The binder in this study, an antibody Fv, covered a mixed surface on a BrnT family toxin. Its heavy chain lay over the acidic N-terminus and the end of a short helix, its light chain over strands bearing hydrophobic side chains, and both reached a loop containing a glutamate.

Target sequence: MDIEYDPAKDLANLAKHGLSLARAAELDVRAYIADDRFSEPRFRLYGYIDGEACCVAGTMRGETIRVISLRRAHAKEMRRYV

Starting antibody: VH: DVQLQESGPGLVKPSQSLSLTCSVTGYSITSGGSLNWIRQFPGNKLEWMGYINKDGFTRYNPSLKNRVSITRDTSKNQFFLKLNSVTAEDTARYYCTRSHRGTAYWGQGTLVTVSA VL: DIVMTQSQKFMSTSVGDRVSITCKASQNIGPMLAWYQQKPGQSPKLLIYSATSRATGVPDRFTGSGSGTDFTLTINNMKSEDLADYFCQQVLPSSQTFGAGTKLELK

This is the structural model for those sequences.
Amino acid sequence: MDIEYDPAKDLANLAKHGLSLARAAELDVRAYIADDRFSEPRFRLYGYIDGEACCVAGTMRGETIRVISLRRAHAKEMRRYV
Amino acid sequence: DVQLQESGPGLVKPSQSLSLTCSVTGYSITSGGSLNWIRQFPGNKLEWMGYINKDGFTRYNPSLKNRVSITRDTSKNQFFLKLNSVTAEDTARYYCTRSHRGTAYWGQGTLVTVSA
Amino acid sequence: DIVMTQSQKFMSTSVGDRVSITCKASQNIGPMLAWYQQKPGQSPKLLIYSATSRATGVPDRFTGSGSGTDFTLTINNMKSEDLADYFCQQVLPSSQTFGAGTKLELK
């Protein structure tokens, strides 16, 4: 996965969620959920990193995904979307 | 001007390993973009085999059942395909590719035949 | 896991026609779709990325549309040089799959 991210948001994500945004490249994607409320297409990707359920929030920058956040996904979310 | 060129043996015996090299010029393989191996079977079907990204992270097609590995040598600006335990069903034209920011580069492709 | 279906394997057309080639994804892939053109003896050439964006150097007569599961490549004012195989590809990060292709032929 070709990704980019803001280094400041990476530090914030690590502090809040214990995950570097760089690890979004490792996501084994199982579902795409659109968020059409923004002028840029925003979305969430649900899947697994090393067997752990995770969610990546991002937007498209050409073919590159600009990663906004990365967190562990709740079991209810995985059942609903995956 | 980015160029990719595949090289390696054109004939491989069943049960052996297939090894190919992609030589890249005009672009550093540690820059952005995904570096892929894609093959095209007789009858023109395309199959994505896997990629290695700028950070060296790899992802493989699950249908290849861990037979595939992709590695790189950043000092030579090359990346490699290894496919283990080949059968006649692995006969195809093998391409290396790079996709980044609305541009896709494909090598010329190299034909690999798996035959006794 | 994601199956990309190009329901027409062959399409007969004429120079000057408007041609639409369809591609259906088995699940929502958002805009993460590419279209490729391949002429005999050549490598595939990227036409459309992100479902709707033309790649560099691609003529304006090629347009991509759709998002989610239903996608279309349209060729306006078809030219003889456009006779080729056309493939869609889903480009979600975890795995990538191609449609089986659509071959444009002259009537």

All structures and binding effects described here were predicted by computer, and none was measured at the bench. Antibody residues are labelled heavy or light and numbered sequentially along each chain; all other residues belong to the target. Each variant was built on, and compared with, the best design so far, called the incumbent.

## Variant 1

In heavy R59L/light S50N, the old arginine had hydrogen-bonded to the backbone of target Glu26 and Leu27, and the serine to that of Gly62. The variant scored level with the starting design, which stayed the incumbent. Light Asn50 kept the Gly62 bond, while heavy Leu59 settled against Ala25, perhaps offsetting the lost bonds with nonpolar contact.

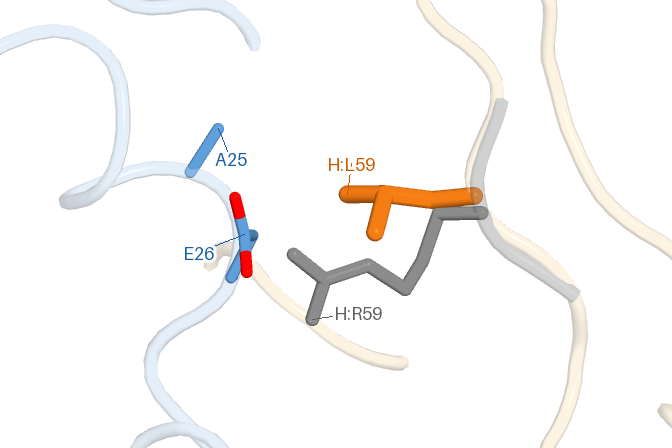
Heavy R59L beside target Ala25 and Glu26, with the old side chain gray, the new one orange and target residues blue. Throughout, dashed lines are the polar contacts of just the one model drawn; the description keeps to bonds found in a majority of the models.

## Variant 2

Heavy G32D/light G30L replaced glycines that only grazed target Asp2 and Tyr32, respectively. It ranked worse. Light Leu30 made a backbone hydrogen bond to Tyr32 and heavy CDR3 gained polar contacts, including a salt bridge from Arg101 to target Glu4. However, heavy Asp32 sat near the like-charged Asp2 and light Pro31 came away from Tyr32, which may have outweighed those gains.

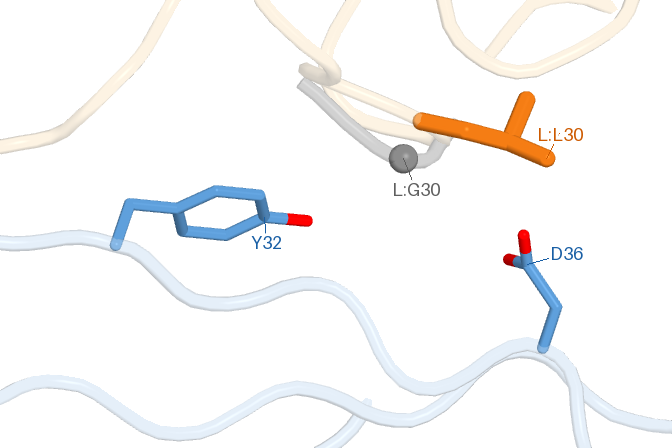
Light G30L with target Tyr32 and Asp36.

## Variant 3

Heavy S34P/light G30V changed a serine lightly touching target Met1 and Asp2, along with the glycine near Tyr32. The variant scored far below the incumbent, and the model could not place it reliably. Proline and valine both restrict the backbone, so either could have distorted its loop.

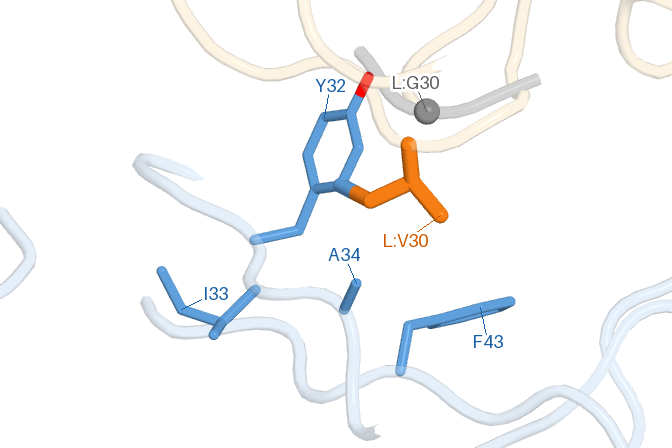
Light G30V near target Tyr32, Ile33, Ala34 and Phe43.

## Variant 4

Heavy F57P/light G30A removed an aromatic ring that rested on target Ala25 and again altered the glycine beside Tyr32. This was predicted to diminish binding sharply, leaving no trustworthy structure to inspect. Every variant replacing light Gly30 had lost ground, hinting that the loop needed glycine, though each also carried another replacement.

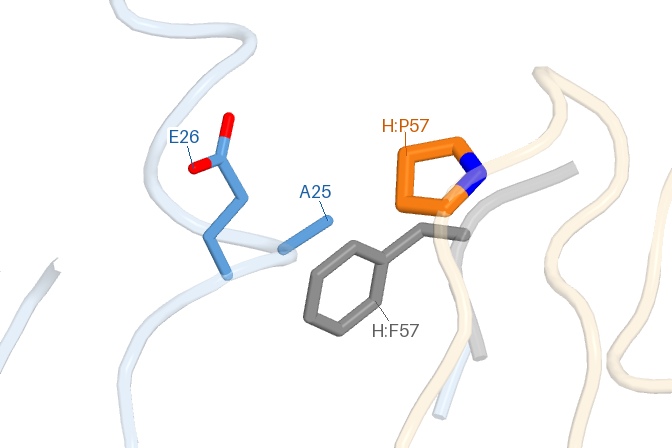
Heavy F57P by target Ala25 and Glu26.

## Variant 5

In heavy S34R/G102L, the serine had brushed target Met1 and Asp2, and the glycine's backbone had hydrogen-bonded to Glu63. The pair ranked worse. Heavy Arg34 lay against Met1 and Asp2 without forming a salt bridge, and heavy Tyr51 lost its hold on Met1. Heavy Leu102 merely skimmed Gly62, with the Glu63 bond gone. Both sites may have been too cramped for large side chains.

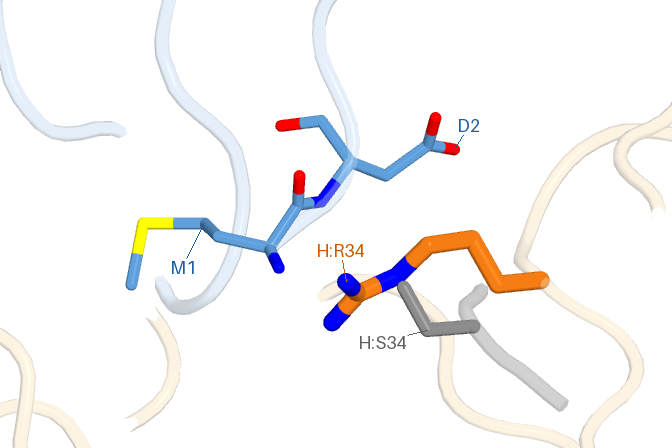
Heavy S34R with target Met1 and Asp2.

## Variant 6

Heavy R101F/light I29V altered residues in marginal contact with target Glu63 and Tyr32, respectively. It scored below the incumbent. Heavy Phe101 only grazed Arg61, Glu63 and Thr64, light Val29 made no lasting contact, and packing on Met1 and Ile65 was lost elsewhere. A phenyl ring plausibly suited this polar loop less well than arginine did.

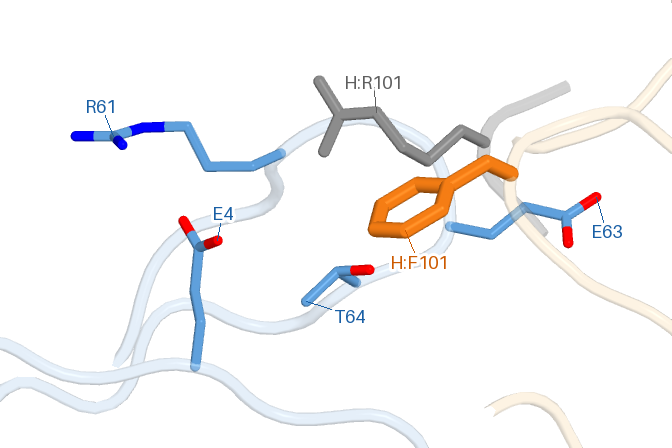
Heavy R101F among target Glu4, Arg61, Glu63 and Thr64.

## Variant 7

Heavy S34D/light I29V paired the same light replacement, near target Tyr32, with another change to the serine bordering Met1 and Asp2. The combination was predicted to boost binding and became the incumbent. Heavy Asp34 hydrogen-bonded to the backbone of Met1 and Asp2 and packed against Met1, while heavy His100 gained a backbone bond to Glu63. Light Val29 remained peripheral, so the likelier cause was the short carboxylate accepting bonds from the exposed N-terminal backbone.

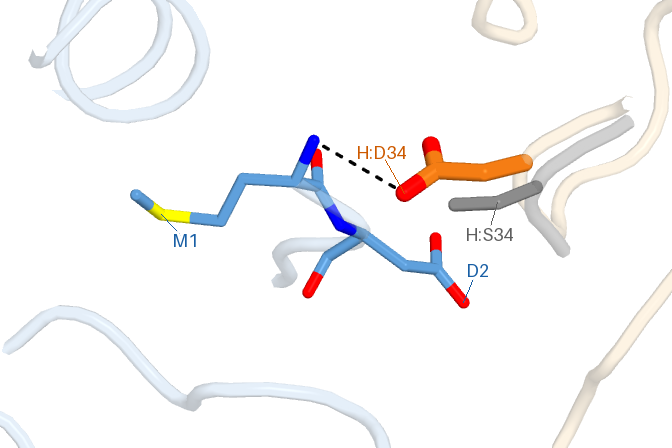
Heavy S34D with target Met1 and Asp2.

## Variant 8

Heavy D34N/light V29I neutralized the aspartate bonded to target Met1 and Asp2 and restored isoleucine at the edge of Tyr32. The ranking was essentially unchanged, and the incumbent stayed. Heavy Asn34 kept the Met1 backbone bond and packed on Asp2, as neighbouring contacts reshuffled. This suggested that a short hydrogen-bond acceptor mattered more than its charge, and that light Val29 was dispensable.

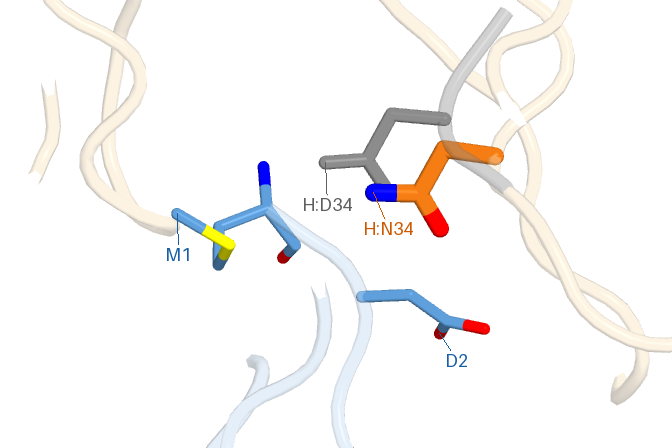
Heavy D34N with target Met1 and Asp2.

## Variant 9

Before heavy G33S/Y51R, the glycine's backbone had hydrogen-bonded to target Asp2, and the tyrosine had bonded to the backbone of Met1. The variant ranked worse. Heavy Ser33 still bonded to Asp2, but heavy Arg51 turned to the Ala25 backbone. Heavy Asp34 shifted from packing on Met1 toward the like-charged Asp2, and contacts with Glu26 and Leu27 were lost. A looser grip on Met1 may have contributed.

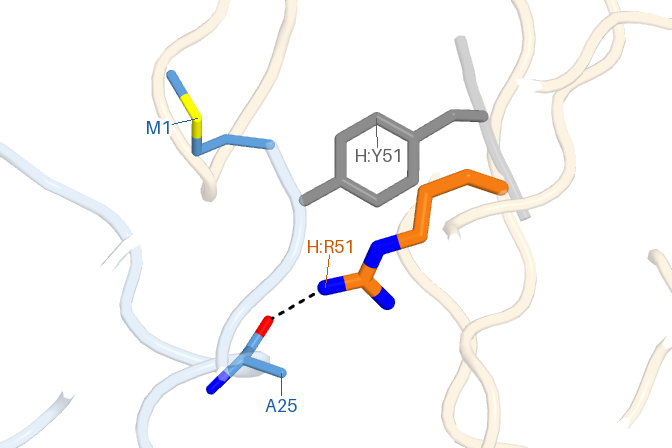
Heavy Y51R with target Met1 and Ala25.

## Variant 10

Heavy Y51D/N53F replaced that same tyrosine and an asparagine just touching target Met1 and Ala25. It fell far below the incumbent and yielded no dependable pose. Aspartate was probably too short to reach Met1 as tyrosine had, and the added phenylalanine may have crowded the site.

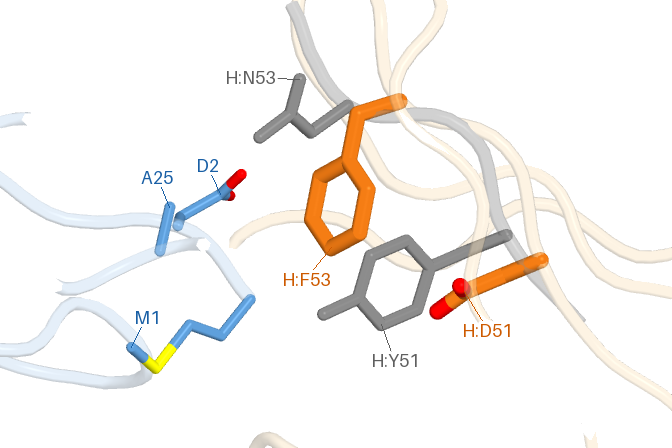
Heavy Y51D/N53F near target Met1, Asp2 and Ala25.

## Variant 11

Light V29A/S50L trimmed the valine fringing target Tyr32 and removed the hydroxyl bonded to the Gly62 backbone. The model predicted a large drop in binding. Light Leu50 packed on Met60 and Gly62 without that bond, and light Ala29 had no steady target contact. Light Gln27 lost Arg30 and light Tyr49 lost Gly62, although polar contacts to Asp2 and Asp28 appeared. The target loop may have needed a polar partner, or alanine may have undersupported light CDR1.

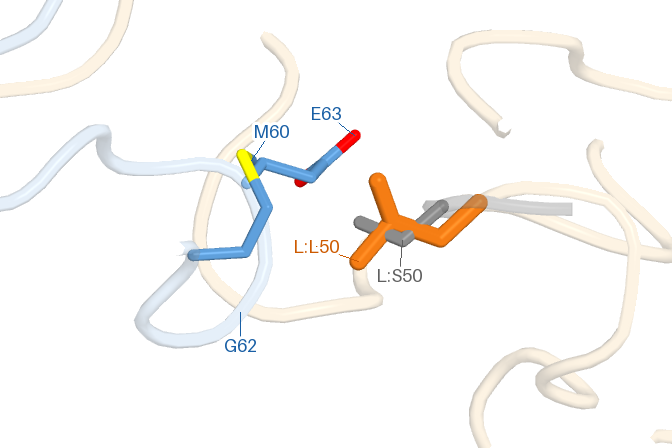
Light S50L against target Met60, Gly62 and Glu63.

## Variant 12

Heavy S99N was a lone replacement, at a serine that scarcely reached target Glu63. It scored above the incumbent and took its place. Heavy Asn99 hydrogen-bonded to Glu63, while heavy His100 gave up its backbone bond there. The gain belonged to this replacement, probably because the longer amide side chain could reach the glutamate.

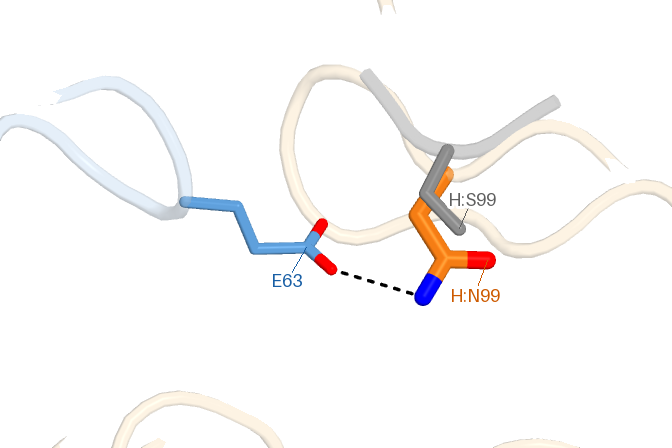
Heavy S99N with target Glu63.

## Variant 13

Heavy N99K/light P31M exchanged the asparagine bonded to target Glu63 and the proline resting on Tyr32. This ranked worse. Heavy Lys99 formed a salt bridge with Glu63, but light Met31 hardly touched Tyr32, which light Asn28 and Leu92 now contacted. Bonding to Asp2 and packing on Asp28 also diminished. Losing the rigid proline may have cost more than the charge pair returned, though lysine could also have been at fault.

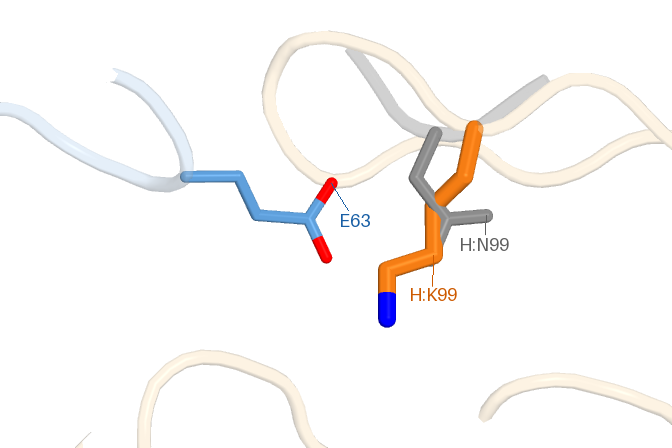
Heavy N99K with target Glu63.

## Variant 14

In light S50D/P93L, the serine had bonded to the target's Gly62 backbone, and the proline had lain against Met1 and Val29. The variant ranked better and became the incumbent. Light Asp50 packed on Glu63 and bonded to its backbone. Light Leu93 covered target Val29 and Arg30, and neighbouring Leu92 gained target Val29 and Leu45, although light Ser94 lost contacts. Fuller coverage of the hydrophobic strands was a plausible explanation, but neither replacement was tested alone.

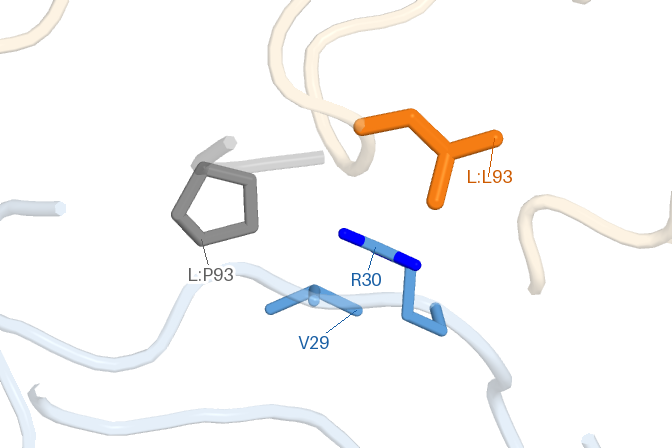
Light P93L over target Val29 and Arg30.

## Variant 15

Light D50S/Q96S reverted the aspartate on target Glu63 and shortened a glutamine with no consistent target contact. It scored below the incumbent. Light Ser50 returned to the Gly62 backbone, light Ser96 stayed off the target, and heavy Arg59 lost a salt bridge to Asp28. Either the reversion or an indirect effect of losing the glutamine could have been responsible.

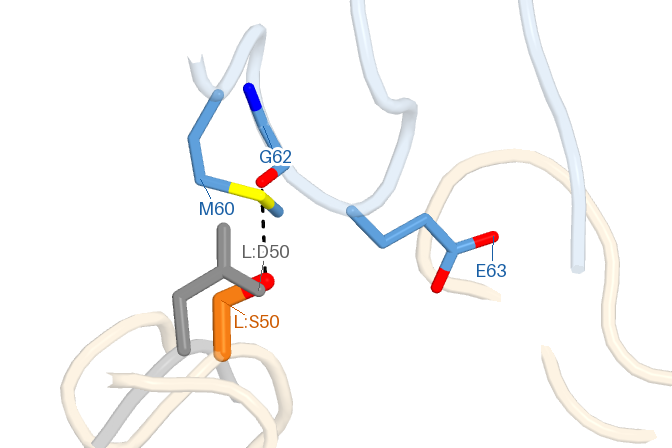
Light D50S near target Met60, Gly62 and Glu63.

## Variant 16

Heavy R59Y/light L92G changed two well-connected residues. The arginine had bonded to the backbone of target Glu26 and Leu27 and paired with Asp28, while the leucine had covered Val29, Tyr32 and Leu45. Predicted binding fell steeply, and no credible pose emerged. Since leucine at heavy 59 had been tolerated earlier, stripping away light Leu92 was the stronger suspect, though tyrosine may also have fitted poorly.

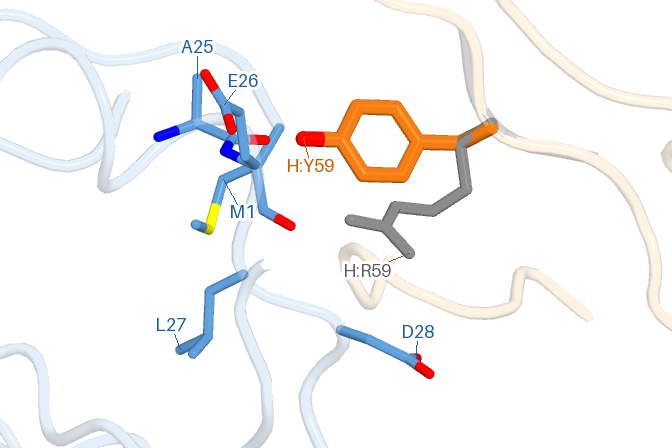
Heavy R59Y by target Met1, Ala25, Glu26, Leu27 and Asp28.

## Variant 17

Heavy A104G/light D50S combined a change at an alanine lacking steady target contact with the same reversion beside target Glu63. It scored on a par with the incumbent, which was retained. Light Ser50 again bonded to Gly62, and heavy Gly104 stayed off the target. Heavy Arg101 traded its Glu4 salt bridge for a backbone bond to Glu63, and heavy His100 released Asp2. Light Asp50 thus looked optional, pointing tentatively to P93L for variant 14's gain and Q96S for variant 15's loss.

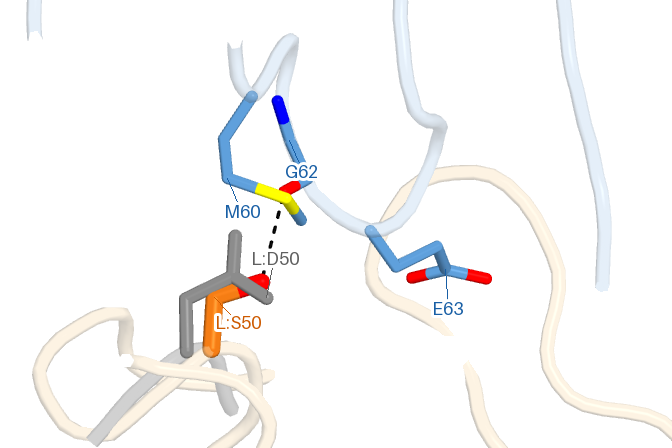
Light D50S with target Met60, Gly62 and Glu63.

## The final design

The best design was variant 14, carrying heavy S34D/S99N and light I29V/S50D/P93L. It ranked far better than the start, with a confidently predicted interface.

Final antibody: VH: DVQLQESGPGLVKPSQSLSLTCSVTGYSITSGGDLNWIRQFPGNKLEWMGYINKDGFTRYNPSLKNRVSITRDTSKNQFFLKLNSVTAEDTARYYCTRNHRGTAYWGQGTLVTVSA VL: DIVMTQSQKFMSTSVGDRVSITCKASQNVGPMLAWYQQKPGQSPKLLIYDATSRATGVPDRFTGSGSGTDFTLTINNMKSEDLADYFCQQVLLSSQTFGAGTKLELK

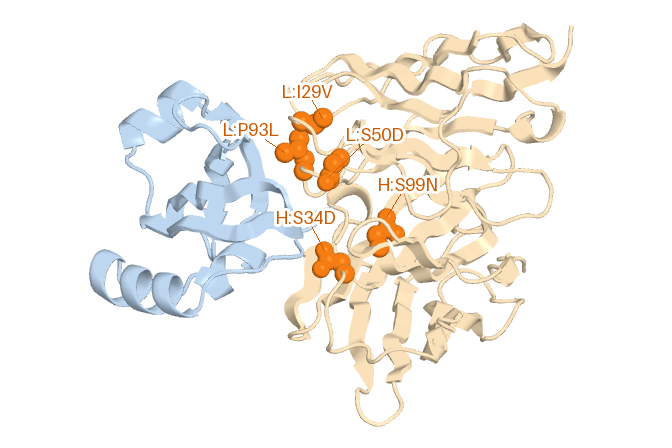
The final complex, with the target pale blue, the antibody pale orange and side chains differing from the start as orange spheres.

## What this target wants

At the target's N-terminus, the predictions favored a short hydrogen-bond acceptor, aspartate or asparagine, at heavy 34, with heavy Tyr51 also bonding to the Met1 backbone. At Glu63 they favored asparagine at heavy 99, the only replacement tested alone, alongside the backbone bond from heavy Gly102. Light 50 accommodated serine, asparagine or aspartate, all small and polar.

Across the strands, the predictions favored nonpolar cover: leucines at light 92 and 93 around target Val29 and Leu45, light Pro31 on Tyr32, and light Met32 on Phe43, Met60 and Ile65. Heavy Arg59 linked the stretch from Glu26 to Asp28, although leucine was tolerated there early on.

The changes to avoid, all inferred from paired replacements, were proline at heavy 34 or 57, bulk at heavy 34 or 102, aspartate at heavy 32, leucine at light 50, and loss of heavy Tyr51, light Gly30 or light Leu92. A new salt bridge was no guarantee of better predicted binding, as several lower-ranked variants gained one.